The target is a hemerythrin-like domain-containing protein from Myxococcota, possibly just one domain of it.

Target sequence: MKRDRRLRGLSSEHHHALVLARAVERRINAWSTSEGARLREQFDRELEPHFLAEEQVLLPALRAAGRLDLCERVERDHARLRRAATSASAGDANAARAFGAELAEHVRFEERDLFPACESLLADEILDEVARRAPREDSPGP

Starting binder sequence: SREERIRKLIVVIEQYIAAIAKIKERLKKEGLSEKERERLMRIMEEEIAALEFLIERLEEAIS

Structure prediction before any mutation:
Amino acid sequence: MKRDRRLRGLSSEHHHALVLARAVERRINAWSTSEGARLREQFDRELEPHFLAEEQVLLPALRAAGRLDLCERVERDHARLRRAATSASAGDANAARAFGAELAEHVRFEERDLFPACESLLADEILDEVARRAPREDSPGP
Amino acid sequence: SREERIRKLIVVIEQYIAAIAKIKERLKKEGLSEKERERLMRIMEEEIAALEFLIERLEEAIS
């Protein structure tokens, strides 16, 4: 499936999120506050900015385009993931399990449903702005 | 074309204005919990900020 180039930065971050979800899953049986601290750091560094770009740029545009259903799903998923990350960071293994599973499901929803709607409905100016906030990672270095 | 981009921006801006109006109507309804009111206010602020962004894009396209 071809992804609009202006969404490829967010899709690259989705790949990283799936890697994180798998890493959490592998560590569930030995989950500790040490594992929680690592999750928290990665969440704050990578996922929170990703969520903010979606919430501040994509969701207002999707609401204006009439897709409240998609916006409500994103809002619920992000709230659940933030809560699960907080509990998992404190050492709660059940929250870590929920976080990993819910993150993977959320990424699938965004790739299968959210992003195609963005490609179909959103103005070029909105897509350009989200690209600015989440640039493609595989650009050649200097 | 520049004219086509301006026309499209105006249509999109109208959509944002309509979305904000709908949120204002929901805020008038009785029975809203405090949490739902806070959510709707935050969403309205997000829509307004996005509208301001689009107005800036329109001003750039016109100039």

However plausible they look, all the structures and binding effects described here are computed predictions, not measurements.

## Variant 1: position 15

Gln15→Ala, in the binder's first helix, is predicted to be very damaging. Gln15 rests against the target's Ala64, and with alanine in its place the binder cannot be positioned reliably. A methyl group may be too short to reach so small a partner.

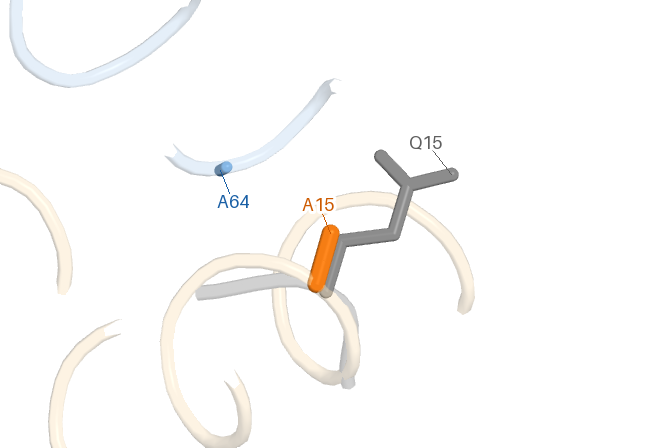
Gln15→Ala near the target's Ala64, with the variant laid onto the earlier pose; the old side chain is gray, the new one orange and the target blue. Throughout, dashed lines are the polar contacts of just the one model drawn; the text goes by what most predictions agree on, which may be fewer bonds.

## Variant 2: position 54

Leu54→Ile, in the second helix, is expected to give a stronger binder. Both side chains pack against the target's Ile126, while the binder's Val12 loses its steady contact with the target's Ala123. Isoleucine branches closer to the backbone and may fit better, though the contacts do not show why. This variant becomes the parent sequence, the one on which further changes are made.

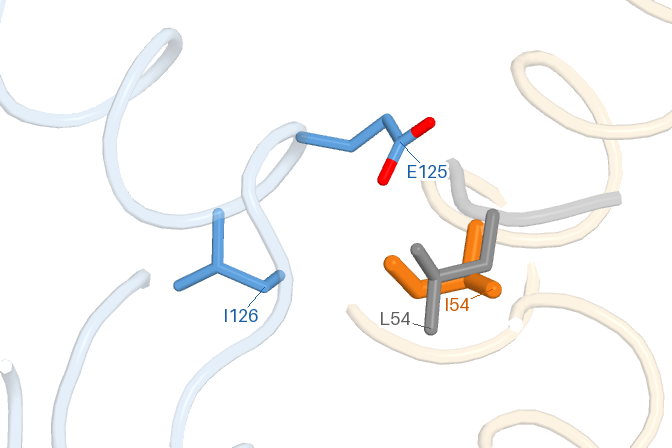
Leu54→Ile beside the target's Glu125 and Ile126.

## Variant 3: positions 50 and 54

Together, Ala50→Met and Ile54→Lys are predicted to be highly damaging. In the parent sequence these residues meet the target's Pro60 and Ile126, respectively, but the variant has no dependable binding mode. Methionine may crowd the proline, or lysine may bring charge into a nonpolar contact; either could be responsible.

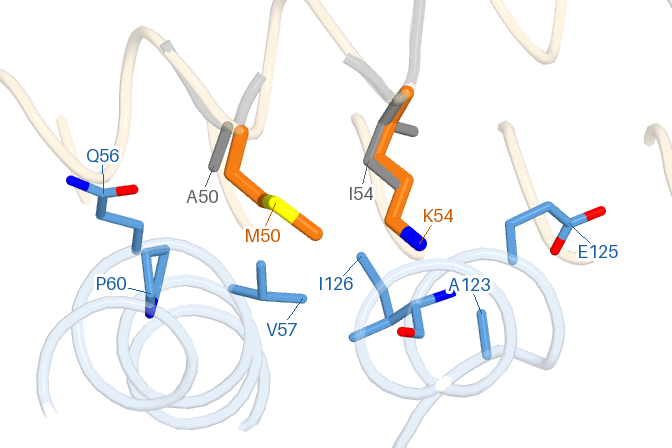
Ala50→Met and Ile54→Lys laid onto the earlier pose, near target residues including Pro60 and Ile126.

## Variant 4: positions 53 and 54

With Phe53→Leu and Ile54→Val, a much weaker binder is expected. Phe53 spans the target's Ile126 and Glu129, whereas leucine keeps only Glu129, and Val54 merely grazes Ile126. Both smaller side chains thus withdraw from the same hydrophobic residue, a likely cost.

Elsewhere, the binder's Ala19 meets the target's Ala64 and its Arg39 pairs with the target's Glu72, but its Glu46 comes near the like-charged target residue Glu75.

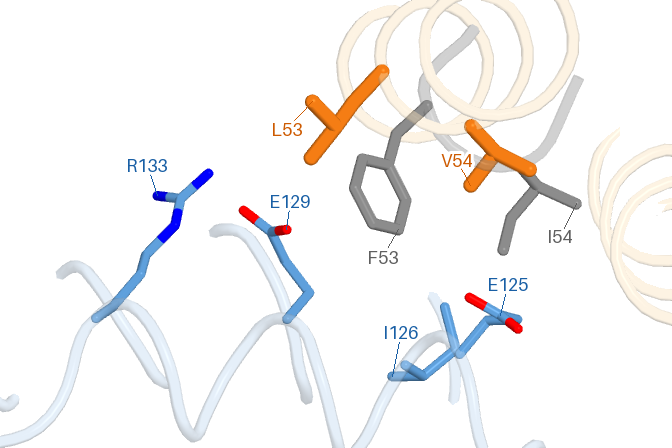
Phe53→Leu and Ile54→Val with the target's Glu125, Ile126, Glu129 and Arg133.

## Variant 5: positions 12 and 53

The pairing of Val12→Leu with Phe53→Glu is predicted to be severely damaging. Val12, in the first helix, only brushes the target's Ala123, while Phe53 covers the target's Ile126 and Glu129. The variant's placement is uncertain. Exchanging an aromatic ring for a carboxylate beside Glu129 plausibly causes repulsion, although Leu12 may also contribute.

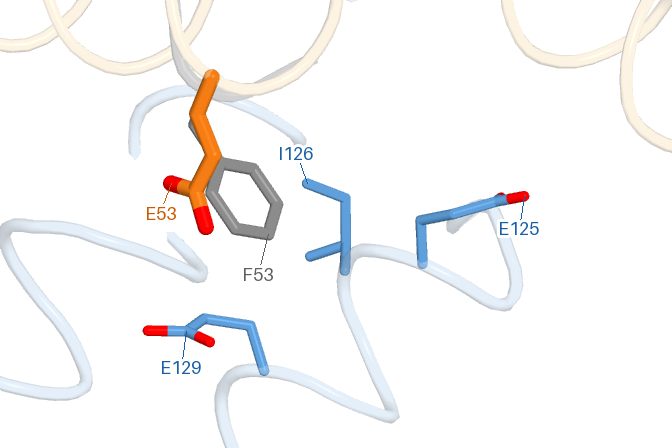
Phe53→Glu laid onto the earlier pose, by the target's Glu125, Ile126 and Glu129.

## Variant 6: position 43

Ile43→Met is expected to make a far weaker binder. From the second helix, Ile43 packs against both Arg63 and Glu75 of the target, and methionine retains only Arg63. The compact, branched shape of isoleucine may suit this site better than a flexible chain does.

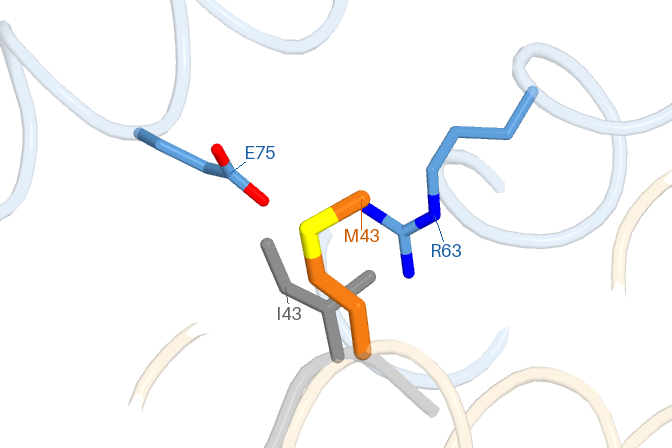
Ile43→Met with the target's Arg63 and Glu75.

## Variant 7: positions 43 and 46

Combining Ile43→Gln and Glu46→His is predicted to be damaging. Gln43 preserves the packing against the target's Arg63 and Glu75 and adds a hydrogen bond to Glu75. His46 gives up glutamate's salt bridge to Arg63, instead lying against the target's Glu55 and Gln56 and hydrogen bonding to the Glu55 backbone. The binder's Phe53 also reaches the target's Glu125.

These contacts do not readily explain the decline. New hydrogen bonds need not help, since polar groups must shed water to form them.

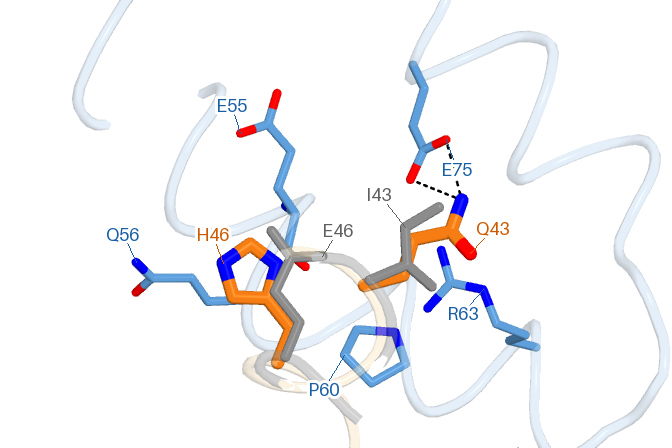
Ile43→Gln and Glu46→His among the target's Glu55, Gln56, Pro60, Arg63 and Glu75.

## Variant 8: positions 15 and 53

A far weaker binder is expected from Gln15→Arg with Phe53→Gly. The changes replace the residue touching the target's Ala64 and remove the ring covering the target's Ile126 and Glu129, and no trustworthy complex emerges. Glycine offers no side chain and tends to destabilize helices, but its effect cannot be separated from that of the bulky, charged arginine.

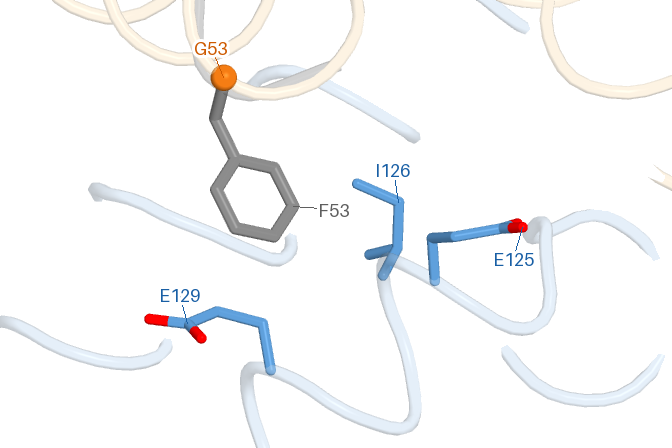
Phe53→Gly laid onto the earlier pose, near the target's Glu125, Ile126 and Glu129.

## Variant 9: positions 44 and 46

Met44→Leu and Glu46→Asn, both in the second helix, are jointly predicted to be advantageous. Neither methionine nor leucine at position 44 touches the target consistently. Asn46 trades the salt bridge with the target's Arg63 for packing against the target's Gln56, and the binder's Ala19 and Ile23 now lie against Arg63.

The first helix may settle more closely around that arginine, though neither change can be credited alone. Both are carried forward with Ile54 as the new parent sequence.

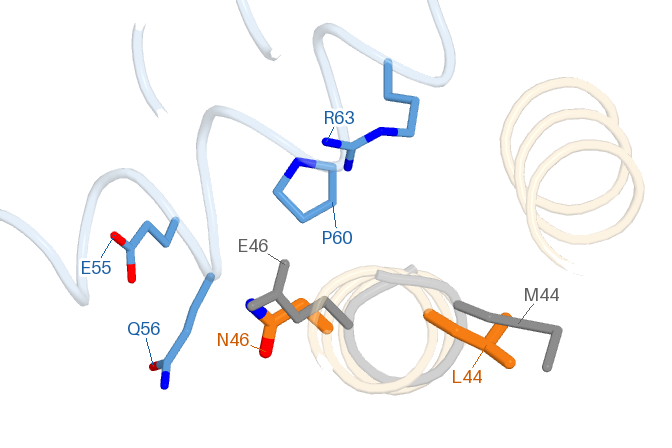
Met44→Leu and Glu46→Asn with the target's Glu55, Gln56, Pro60 and Arg63.

## Variant 10: position 54

Ile54→Phe is predicted to be strongly damaging. Isoleucine packs against the target's Ile126, but phenylalanine leaves the binder without a well-defined position. Hydrophobicity alone seems insufficient: a site that accepts leucine and favors isoleucine may have no room for a rigid ring.

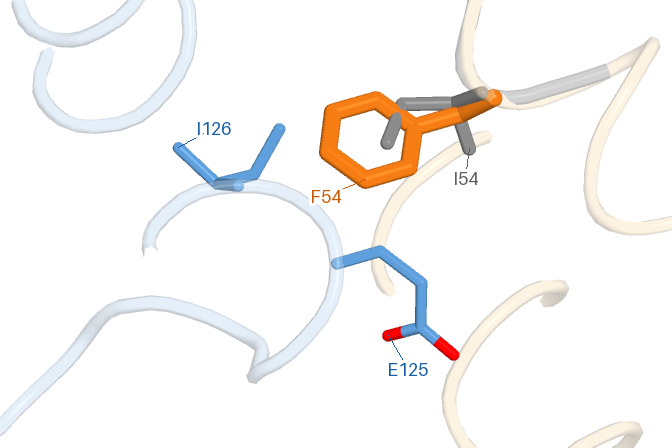
Arising from Ile54→Phe, the new side chain is laid onto the earlier pose beside the target's Glu125 and Ile126.

## Variant 11: position 57

Arg57→Gln, late in the second helix, is expected to yield a much weaker binder. Arg57 lies against the target's Glu125, and the glutamine variant cannot be docked with confidence. Although the original contact is packing and not a salt bridge, arginine's length and positive charge probably suit this acidic region.

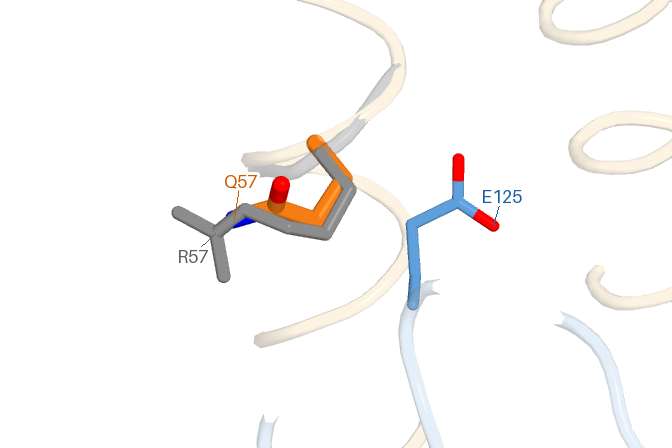
Arg57→Gln laid onto the earlier pose, next to the target's Glu125.

## Variant 12: positions 47 and 57

Making Glu47→Arg and Arg57→Asn together is predicted to be very damaging. Glu47 packs against the target's Pro60 and Arg63 and forms a salt bridge with the latter, while Arg57 meets the target's Glu125. No reliable arrangement is found for the variant. It would set one positive charge against another at Arg63 and remove one beside Glu125, and either could be costly.

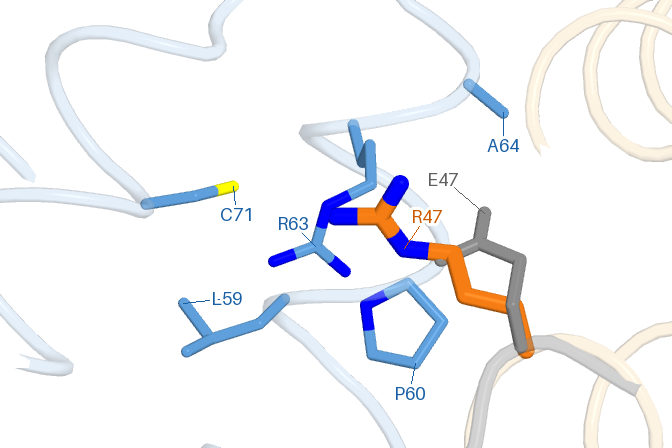
Glu47→Arg laid onto the earlier pose, among target residues including Pro60, Arg63 and Ala64.

## Variant 13: position 47

For Glu47→Gln, the expectation is a much weaker binder. The binder shifts on the target: Gln47 loses the salt bridge and packing with the target's Arg63 and only skims its Pro60. The binder's Ile43 also comes away from Arg63. Because glutamine is nearly the same size as glutamate, the negative charge appears to be what holds this region in place.

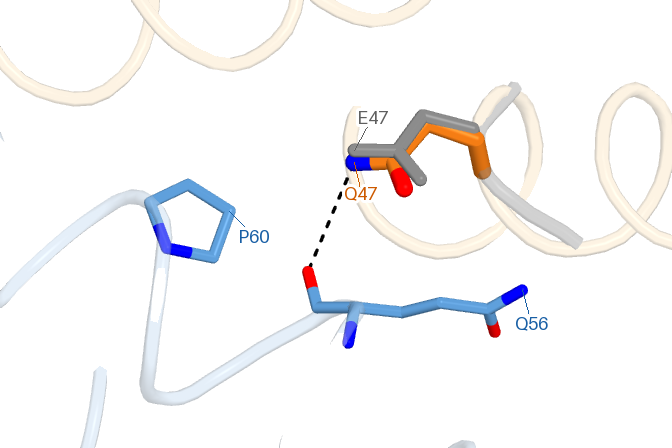
Glu47→Gln near the target's Gln56 and Pro60, with the old binder laid onto the new pose.

## Variant 14: position 46

Asn46→Leu is predicted to be highly damaging. Asparagine sits against the target's Gln56, whereas leucine contacts the target's Ala21 and Arg22 in a different binding mode altogether. A small polar side chain may help specify the original site, while an exposed hydrophobic one may invite alternatives.

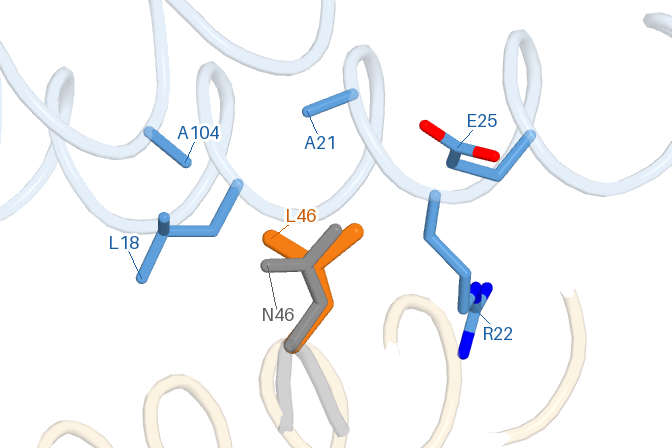
Asn46→Leu near target residues including Ala21 and Arg22, with the old binder laid onto the new pose.

## Variant 15: position 47

Glu47→Leu is expected to produce a far weaker binder. Glutamate's contacts with the target's Pro60 and Arg63 give way to a complex of uncertain geometry. Leucine could offer nonpolar packing but cannot form a salt bridge, which again suggests that this position needs its charge.

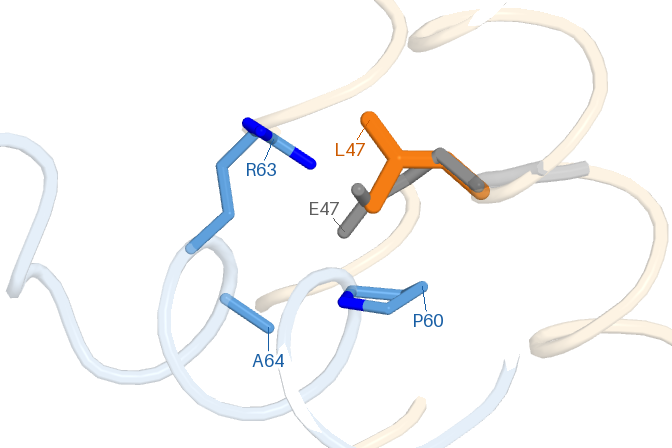
Glu47→Leu laid onto the earlier pose, with the target's Pro60, Arg63 and Ala64.

## Variant 16: position 43

The prediction for Ile43→Asp is severely damaging. Aspartate still packs against the target's Arg63 and gains a salt bridge to it, and the binder's Phe53 picks up the target's Glu125. However, isoleucine's packing against the target's Glu75 is replaced by two negative charges in close proximity. That repulsion, along with lost nonpolar surface, probably outweighs the new ion pair.

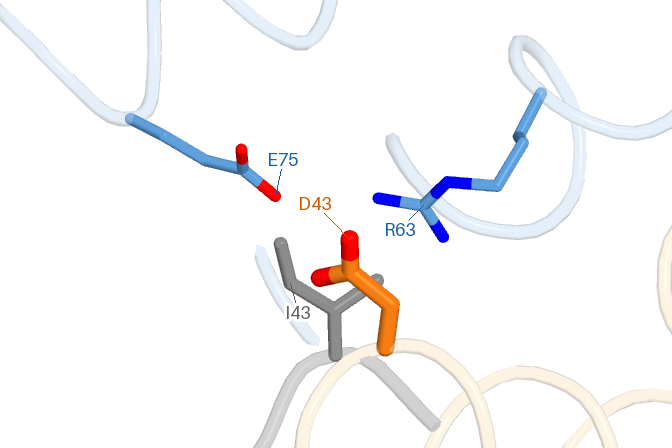
Ile43→Asp with the target's Arg63 and Glu75.

## Variant 17: position 9

With Leu9→Lys in the first helix, a much weaker binder is expected. Lysine packs against the target's Glu125, as leucine does, and also forms a salt bridge with it. Meanwhile, the binder's Arg5 loses its own bridge to that glutamate. The change seems only to exchange one charged partner for another while sacrificing a hydrophobic side chain.

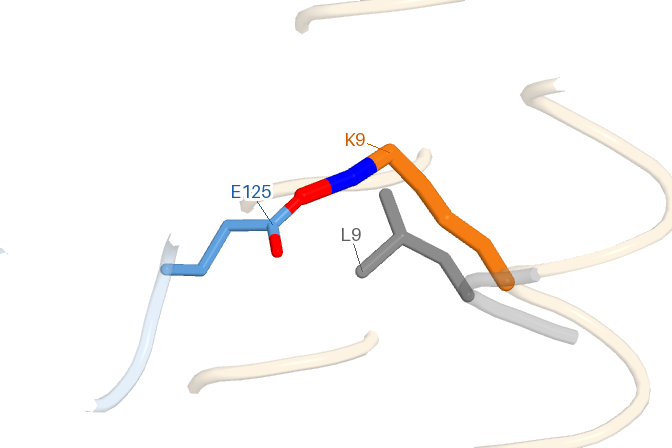
Leu9→Lys beside the target's Glu125.

## Variant 18: positions 43 and 57

Ile43→Val with Arg57→Phe is predicted to be strongly damaging. The shorter valine keeps the target's Arg63 but no longer reaches its Glu75. Phe57 packs against the target's Glu125 without arginine's complementary charge, and the binder's Phe53 gains a contact with the target's Val57. Both losses echo earlier variants, but their shares are unknown.

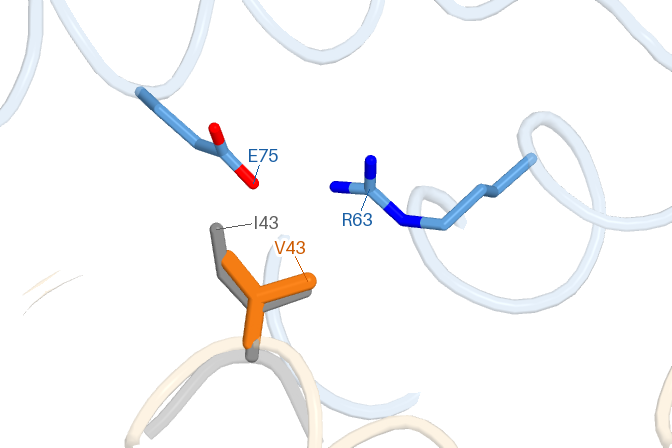
Ile43→Val with the target's Arg63 and Glu75.

## Variant 19: position 23

Ile23→Val, in the first helix, is predicted to be tolerated, with essentially no change in binding. Isoleucine packs against the target's Arg63, while valine makes only glancing contact, so this packing probably contributes little. The parent sequence is retained.

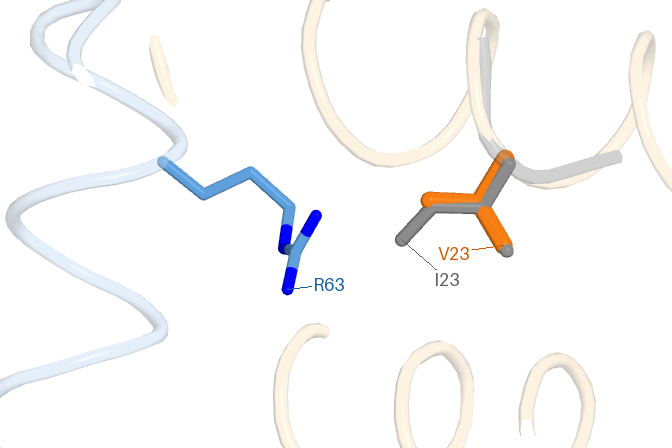
Ile23→Val near the target's Arg63.

## What the target wants

The best design is variant 9, which carries Met44→Leu, Glu46→Asn and Leu54→Ile. It is expected to be a far stronger binder than the starting sequence, and its interface is modelled with confidence.

Final binder sequence: SREERIRKLIVVIEQYIAAIAKIKERLKKEGLSEKERERLMRILENEIAALEFIIERLEEAIS

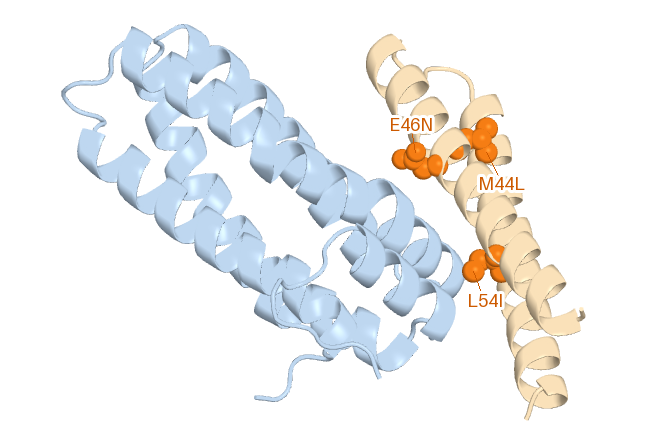
The whole final complex, with the target pale blue, the binder pale orange and the side chains that differ from the start as orange spheres.

Around the target's Pro60, Arg63 and Ala64, the predictions favor a negative charge at binder position 47, paired with Arg63, and isoleucine at 43, spanning Arg63 and the target's Glu75. They also favor keeping the binder's Gln15 against Ala64 and the small, polar Asn46 against the target's Gln56. The binder's Tyr16 and Ala50 cover Pro60, and its Arg39 pairs with Glu75, but none of these three is tested alone. Position 23 accepts either isoleucine or valine.

Around the target's Glu125, Ile126 and Glu129, the predictions favor a medium-sized aliphatic residue at binder position 54, preferably isoleucine. Phe53 appears worth keeping beside it, although it is only ever changed in combination. Glu125 is best served by the binder's Leu9 and Arg57 for packing and Arg5 for a salt bridge.

The predictions argue against neutralizing position 47, placing an acid at 43, or introducing leucine at 46 or an aromatic ring at 54. They also disfavor giving up established nonpolar packing just to gain a salt bridge.